Reading substitutions in a minibinder against a DsbA family protein

The target is a DsbA family protein from Actinomycetota.

Target sequence: MSAERLGSAPLPALRPEDHVRGPADGRLVVVYADFECPFCAAVEVRLRDLPLRIAFRHFPVTTSHPRAMAAACAAEAAHRQGAFWAMHDALFADQGRLDDPHLWARAERLGLDAAAFDADRRSEAVHARVSGDFRTGIRAGVVTTPTLFVDGHRHSGRPSAELWALLA

Starting binder sequence: GAAERRHKIDTMILFLQYLEEDVHPDDEDLLEDIRRHKGKLRALAARPADDPGLDFPIPILQERLYALAREAERLAEARARQ

Co-folded model of the target and the binder:
């Protein structure tokens, strides 16, 4: 039982700007994740198959993941053209190809305006959006990725068998 | 495994770097605690990641980082009420 309730610290409350998918009446899971983190990719694949309301927040671990910030910014650039979740899934599907040409190629495959995508992913505003998510994670006690917040409890790292049973 | 231990240590170091930036400079005891734990984590980072002896201190340090974050939030809330 490694779950911990943050009694005096604020739970990450859902915000209008959060990237949300899944049924509106599904159990809410707030996910802090890093597009270069292989543990995150494994969890995201399993979460996608469950009837959950999933909110994604960026937590790029830049000390060990040199492309994590760039990938997060690519997802936000895709968001500006209505394609956050498509880009999110495409980034996790091939974590070995996060250099600039492969980010551009994903935008093209998704049918995005590639020039606008390229400009947006390099913009200060997109970087600030990613950094804002990261700071909410710091305040919420995110100390590894992935971290999931479910029913007021923090679940750090790979979810336990008990957590998976709860989410099923 | 070695990759997971490396990831946890690196993430905790990054966590403390950013937490330190958010803490008010007058909260000196908290800042000292943060810096002390950064030192402990850097010492662990210098050990081979395939050393199973890391399985003992890593979860202990994770719990201490949770406690530091809770203290930082408590102090920030107290300042906001002033």
């Amino acid at each position: 039982m490694s779950a911990e309730r943050l009694g005096s610290a604020p739970l990450p409350a859902l915000r209008p700007e959060d990237h949300v998918r899944g049924p509106a009446d599904g159990r809410l899971v707030v996910v802090y994740a890093d597009f270069e983190c292989p543990f995150c990719a494994a969890v995201e694949v399993r979460l996608r198959d469950l009837p959950l309301r999933i909110a994604f927040r960026h937590f790029p671990v830049t000390t060990s993941h040199p492309r994590a910030m760039a990938a997060a910014c690519a997802a936000e650039a895709a968001h500006r053209q209505g394609a956050f979740w498509a880009m999110h899934d495409a980034l996790f599907a091939d974590q070995g190809r996060l250099d600039d040409p492969h980010l551009w190629a994903r935008a093209e495959r998704l049918g995005l305006d590639a020039a606008a995508f390229d400009a947006d992913r390099r913009s200060e505003a997109v970087h600030a959006r990613v950094s804002g998510d990261f700071r909410t994670g710091i305040r919420a006690g995110v100390v590894t990725t992935p971290t999931l917040f479910v029913d007021g409890h923090r679940h750090s790292g790979r979810p336990s068998a008990e957590l998976w049973a709860l989410l099923a | 495994g070695a990759a997971e231990r490396r990831h946890k240590i690196d993430t905790m170091i990054l966590f403390l770097q950013y937490l330190e930036e958010d803490v008010h400079p007058d909260d000196e005891d908290l800042l000292e605690d943060i810096r002390r734990h950064k030192g402990k984590l850097r010492a662990l980072a210098a050990r081979p990641a395939d050393d199973p002896g890391l399985d003992f201190p890593i979860p202990i340090l994770q719990e201490r980082l949770y406690a530091l974050a809770r203290e930082a939030e408590r102090l920030a809330e107290a300042r906001a009420r002033q």

Nothing here has been tested at the bench, and every structure and change in binding is a computed prediction.

The binder's Thr11, in helix 1, rests against the target's Val61, Val143 and Thr144. What's the verdict on T11F? Strongly unfavourable, with much weaker predicted binding. The mutant cannot be placed reliably on the target, probably because a phenyl ring overfills the space that threonine occupies.

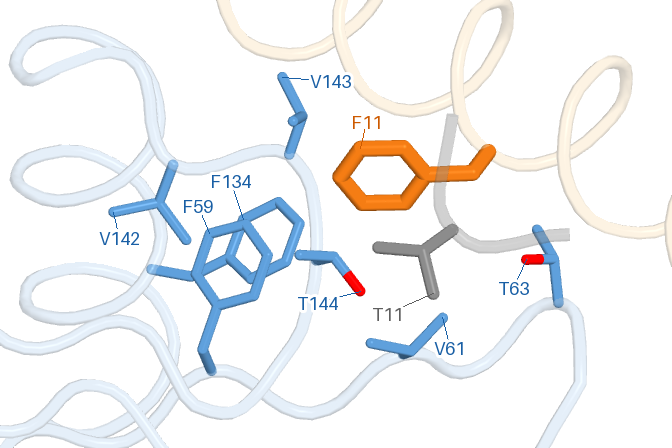
T11F near target Val61, Val143 and Thr144, with the old side chain gray, the new one orange and target residues blue. Dashes in these pictures mark polar contacts in a single prediction; the text follows the consensus of the predictions, so the two can differ.

One turn along, the binder's Phe15 touches target Ile138, Val142 and Val143. Following F15W, how does the binder compare with the starting design? It is predicted to bind worse. Its position on the target becomes uncertain, suggesting that this hydrophobic patch has no room for a larger ring system.

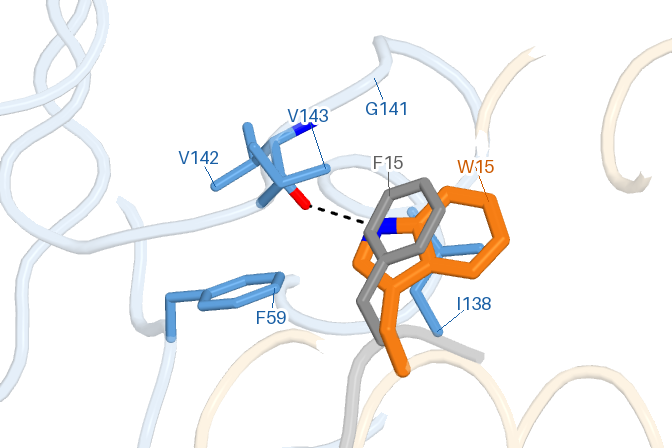
F15W beside target Ile138, Val142 and Val143.

Glu77, in the binder's helix 3, makes no lasting contact with the target. How does E77Y affect the thermodynamic favourability of binding? As modelled, it is essentially unaffected. Tyrosine finds no steady partner either, and the starting design stays.

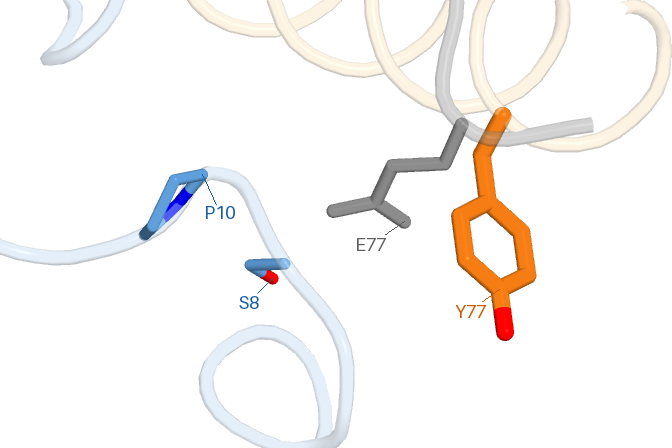
E77Y with target Ser8 and Pro10.

The binder's Tyr18, in helix 1, lies against Phe134, Arg135 and Ile138 on a target helix. Is the Y18M mutant at least as good as the starting design? No, its predicted binding falls short. No dependable bound arrangement emerges; methionine may lack a polar end that helps beside Arg135.

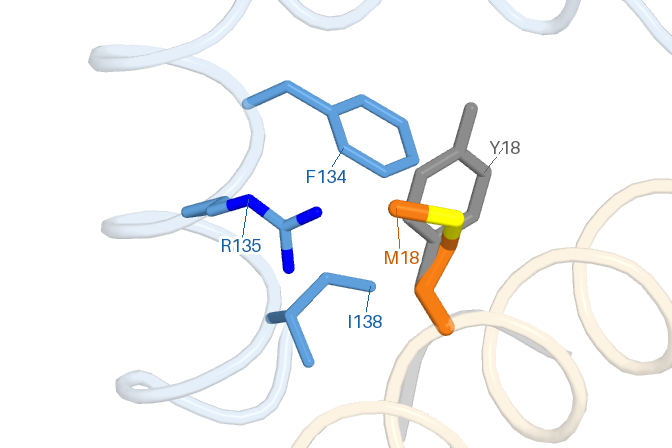
Y18M facing target Phe134, Arg135 and Ile138.

The binder's Phe15 still meets target Ile138, Val142 and Val143. Does F15V raise, lower or preserve binding? It raises predicted binding greatly. Valine touches only Ile138, while binder Glu73 gains a salt bridge to target Arg139. A compact hydrophobic side chain may relieve crowding and let both helices settle against the target. This mutant becomes the best design so far.

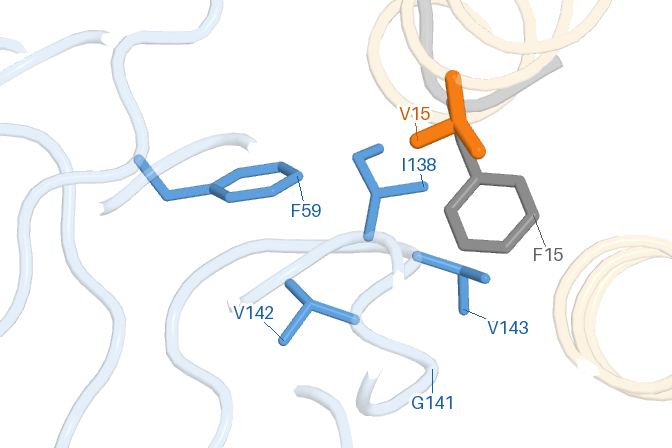
F15V beside target Ile138, Val142 and Val143.

Binder Val15 now touches target Ile138, while binder Tyr18 contacts target Phe134 and Ile138 and hydrogen-bonds to Arg135. What's the verdict on V15M together with Y18W? Very unfavourable: computed binding is far weaker, and the complex has no well-defined geometry. Both substitutions add bulk near Ile138 and may crowd it, but neither can be blamed alone.

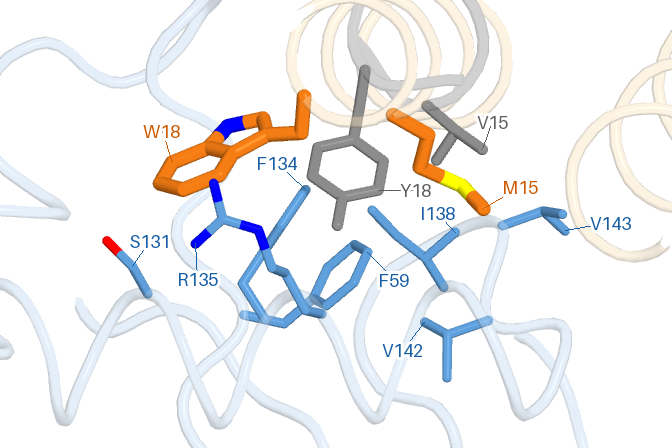
V15M and Y18W near target Phe134, Arg135, Ile138 and Val143.

Arg74, in the binder's helix 3, has no steady target partner. After R74M, how does binding compare with that of the best design so far? It is predicted to be comparable. Methionine grazes target Leu6, and the salt bridge from binder Glu73 to target Arg139 disappears, hinting that this bridge contributes little by itself. Arg74 is retained.

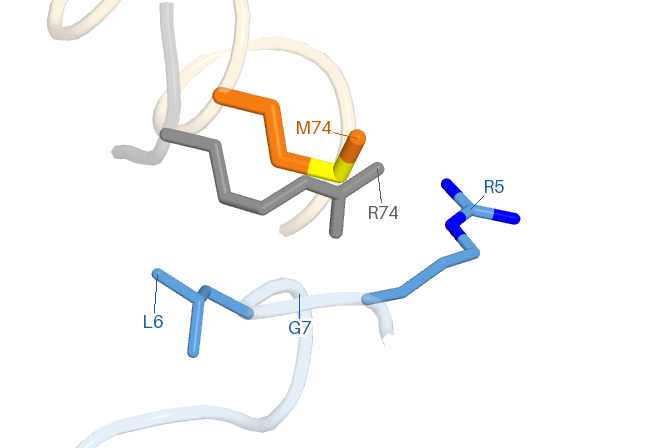
R74M with target Arg5, Leu6 and Gly7.

The binder's Val15 sits against target Ile138. What does V15E do to the favourability of binding? It drops sharply in the prediction, and no trustworthy placement is found. The likely cost is stripping water from a charged carboxylate in a nonpolar patch that offers nothing in return.

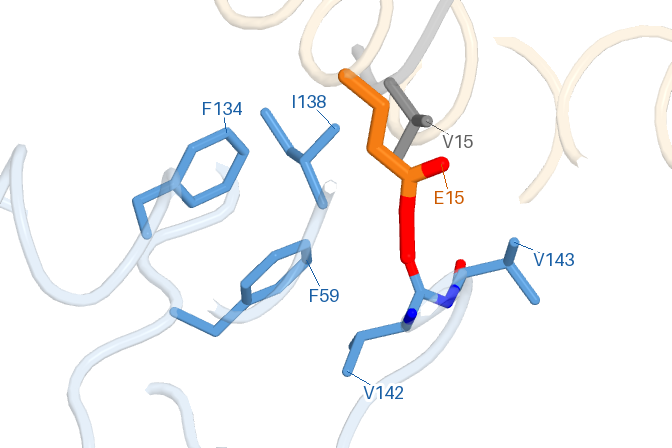
V15E among target Phe59, Ile138, Val142 and Val143.

Leu65, in the binder's helix 3, leans on Val143 in a target loop. Taking the best design so far as the bar, does L65V clear it? Yes, and its predicted binding surpasses it. Valine keeps the Val143 contact, and binder Arg70 gains a hydrogen bond to the backbone of target Arg139. The shorter side chain may let helix 3 sit closer. L65V is carried forward with F15V.

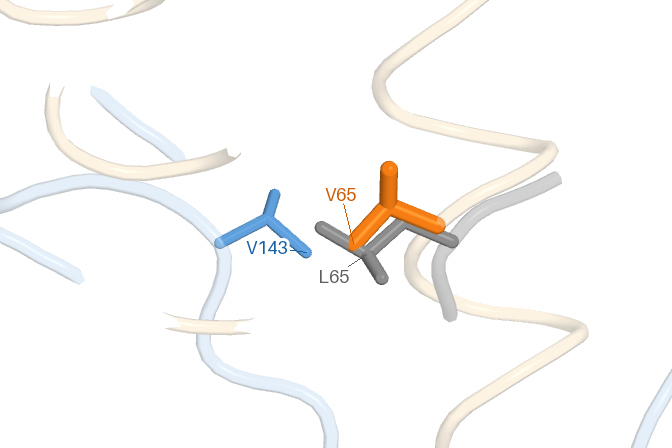
L65V against target Val143.

The binder's Ala67, also in helix 3, does not consistently touch the target. Is binding raised, lowered or preserved by A67W? It is roughly preserved, as computed. Tryptophan only brushes target Gly7, and binder Glu63 loses a salt bridge to target Arg154. The ring probably buries too little surface to help, and the substitution is not kept.

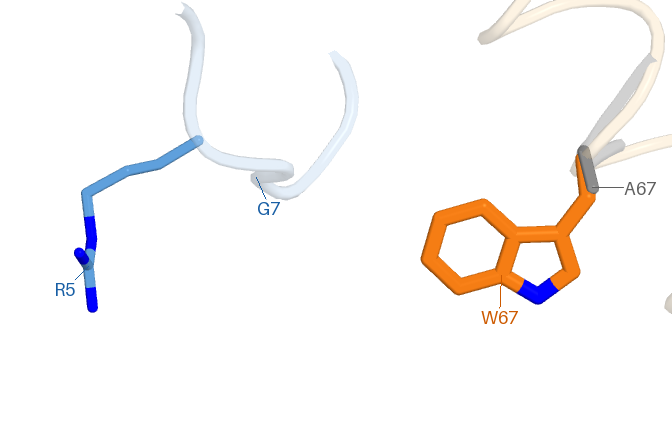
A67W with target Arg5 and Gly7.

Next door, the binder's Tyr66 contacts target Ala9, Gly141 and Arg154. What's the verdict on Y66R? Favourable: predicted binding improves. Arginine lies against target Gly141, Val143 and Arg154, and hydrogen-bonds to the Gly141 backbone and to Ser156. These bonds seem to outweigh both the nearby positive charge of Arg154 and the loss of binder Arg70's bond to the target backbone. Y66R joins the best design so far.

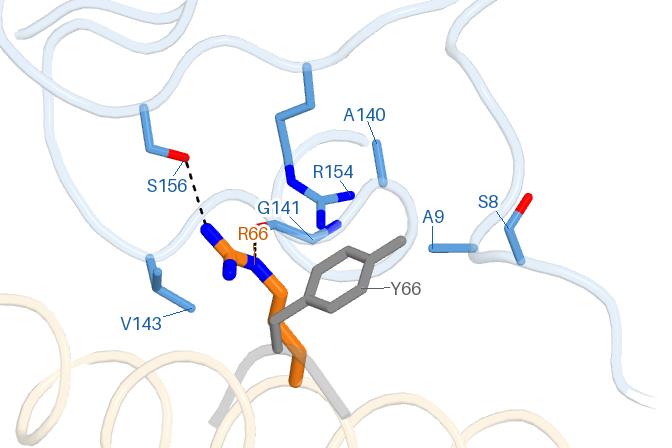
Y66R among target Gly141, Val143, Arg154 and Ser156.

Binder Ile13, in helix 1, just reaches target Thr63, while binder Phe56, in helix 3, has no stable target contact. Following I13E and F56R together, how does the mutant compare with the best design so far? It is expected to bind better, and both substitutions are kept. Glu13 settles against Thr63, while Arg56 still has no partner on the target. The firmer contact or a more polar binder surface could be responsible, but the two substitutions cannot be separated.

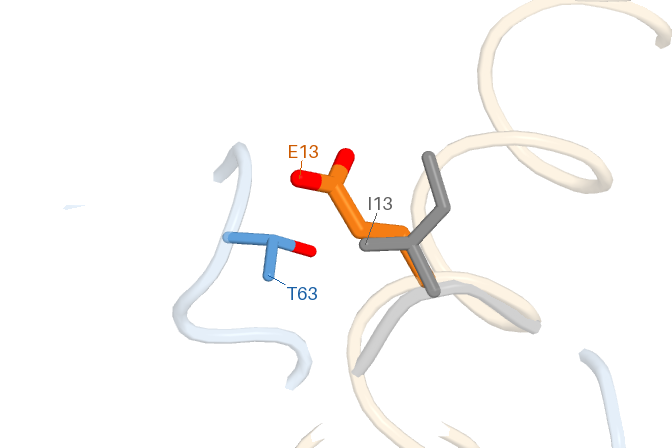
I13E beside target Thr63.

The binder's Arg66 hydrogen-bonds to target Gly141 and Ser156 and touches Val143 and Arg154. How is the favourability of binding affected by R66F? It is predicted to go down. Phenylalanine still meets Gly141 and Arg154, but its ring cannot make those hydrogen bonds, which probably explains the decline. A new contact from binder His7 to target Thr145 and a salt bridge from binder Glu63 to target Arg154 do not make up the difference.

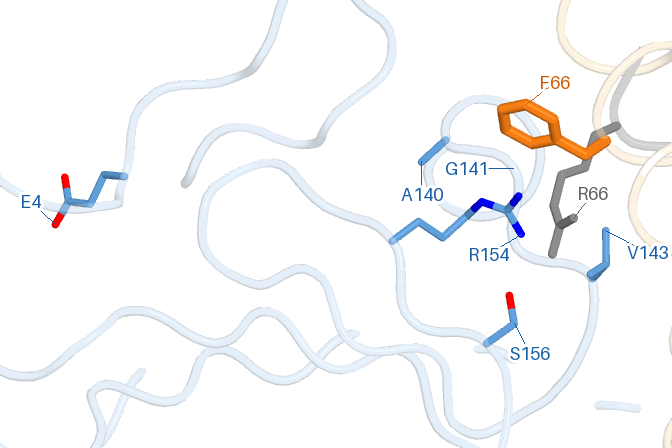
R66F among target Gly141, Val143, Arg154 and Ser156.

The binder's Thr11 remains nestled against target Val61, Val143 and Thr144. Does T11M at least match the best design so far? No, its modelled binding falls short. Methionine keeps those neighbours and adds target Phe59 and Thr145, but binder His7 loses touch with target Cys37 and Val61, as does binder Glu13 with target Thr63. The longer side chain seems to prop helix 1 away, gaining contacts at its neighbours' expense.

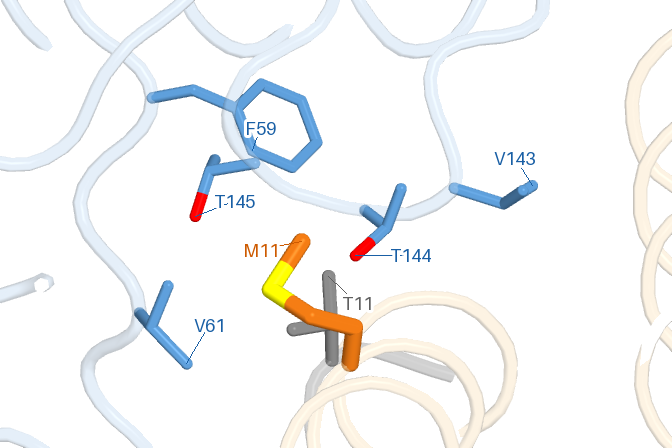
T11M near target Phe59, Val61, Val143, Thr144 and Thr145.

Binder Val15 touches target Ile138, and binder Glu73, in helix 3, lies against target Arg139 in a salt bridge. Do V15R and E73K together raise, lower or preserve binding? They lower predicted binding greatly. Arg15 contacts Ile138 and hydrogen-bonds to the target backbone at Ile138 and Val142, but Lys73 merely skims target Pro10, and binder Tyr18 loses contact with target Arg135. Burying a charge at position 15, reversing one near Arg139, or both could account for the loss.

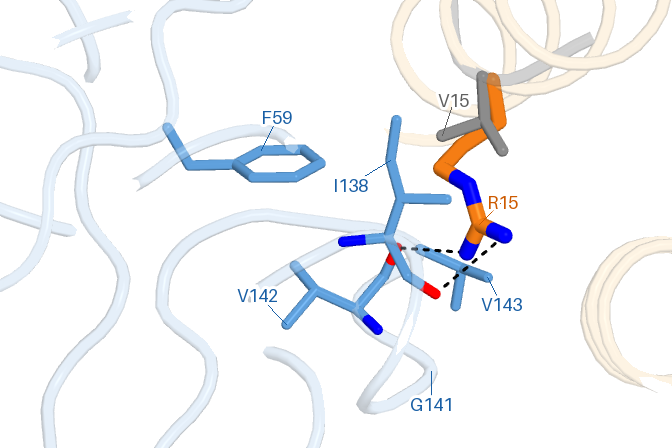
V15R beside target Ile138, Val142 and Val143.

Arg70, in the binder's helix 3, lies along the target loop residues Ser8 and Ala9. What's the verdict on R70N? Neutral, with predicted binding about the same. Asparagine keeps only the Ser8 contact, so reaching Ala9 appears to matter little. Arg70 stays.

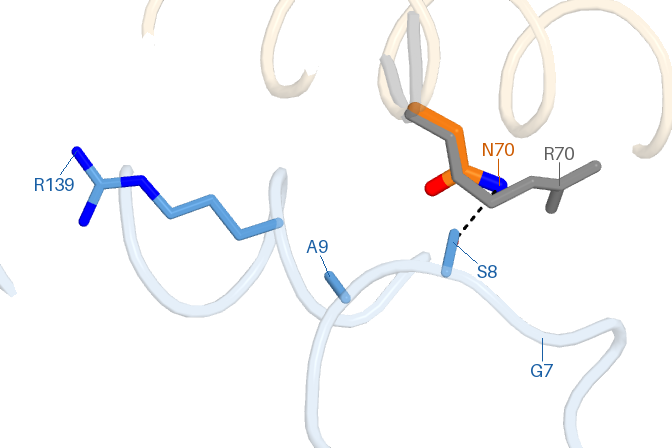
R70N with target Ser8, Ala9 and Arg139.

The binder's Tyr18 covers target Phe134, Arg135 and Ile138. Following Y18Q, how does the mutant compare with the best design so far? It is predicted to bind comparably. Glutamine holds on to Phe134 and Ile138, and binder Asp22 gains a salt bridge to target Arg135. A polar tip may suit this site better than methionine does, though methionine was tried in a design that still had Phe15. Tyr18 is retained.

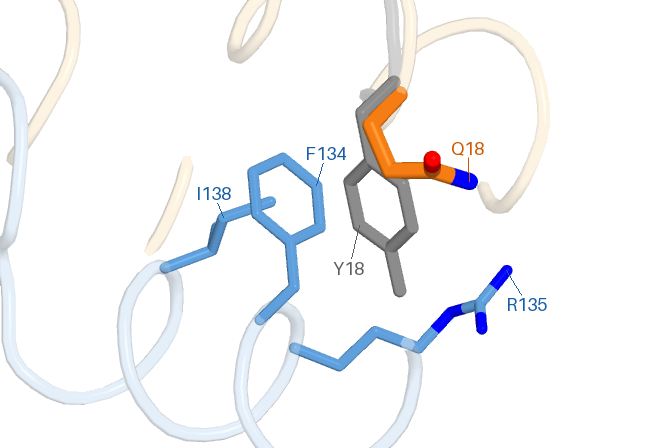
Y18Q facing target Phe134, Arg135 and Ile138.

The best design overall carries I13E, F15V, F56R, L65V and Y66R, and is predicted to bind far better than the start.

Final binder sequence: GAAERRHKIDTMELVLQYLEEDVHPDDEDLLEDIRRHKGKLRALAARPADDPGLDRPIPILQERVRALAREAERLAEARARQ

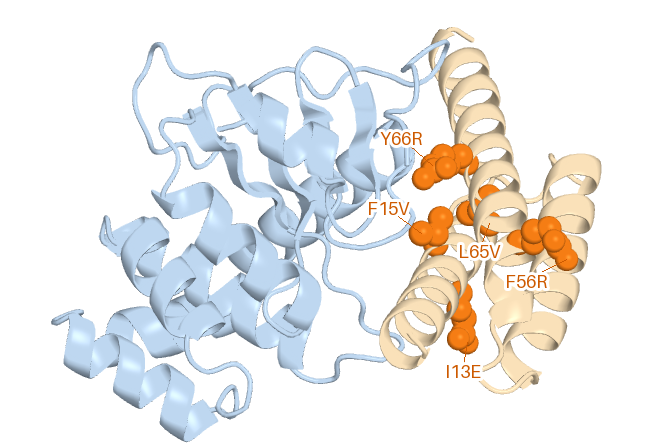
The final complex, with the target pale blue, the binder pale orange and the side chains that differ from the start as orange spheres.

The predictions favour an interface carried by helices 1 and 3. In helix 1, binder Glu4 pairs with target Arg158, His7 hydrogen-bonds to target Thr145, Asp10 bonds through its backbone to target Thr63, and Leu14 rests on target Val61, Thr63 and Phe134, although none of these binder residues was varied. Facing the target's hydrophobic surface around Val61, Ile138 and Val143, compact side chains do best: threonine at binder position 11 and valine at 15 and 65.

At binder position 66, the predictions prefer arginine, which can hydrogen-bond to target Gly141 and Ser156, over tyrosine or phenylalanine. Binder position 18 accepts tyrosine or glutamine, Glu13 and Arg56 are favoured as a pair, and the substitutions tried at 67, 70, 74 and 77 make little difference. Binder Glu73 complements target Arg139, though its separate worth is unsettled. Above all, the predictions argue against bulk at binder positions 11 and 15, and against charge at 15.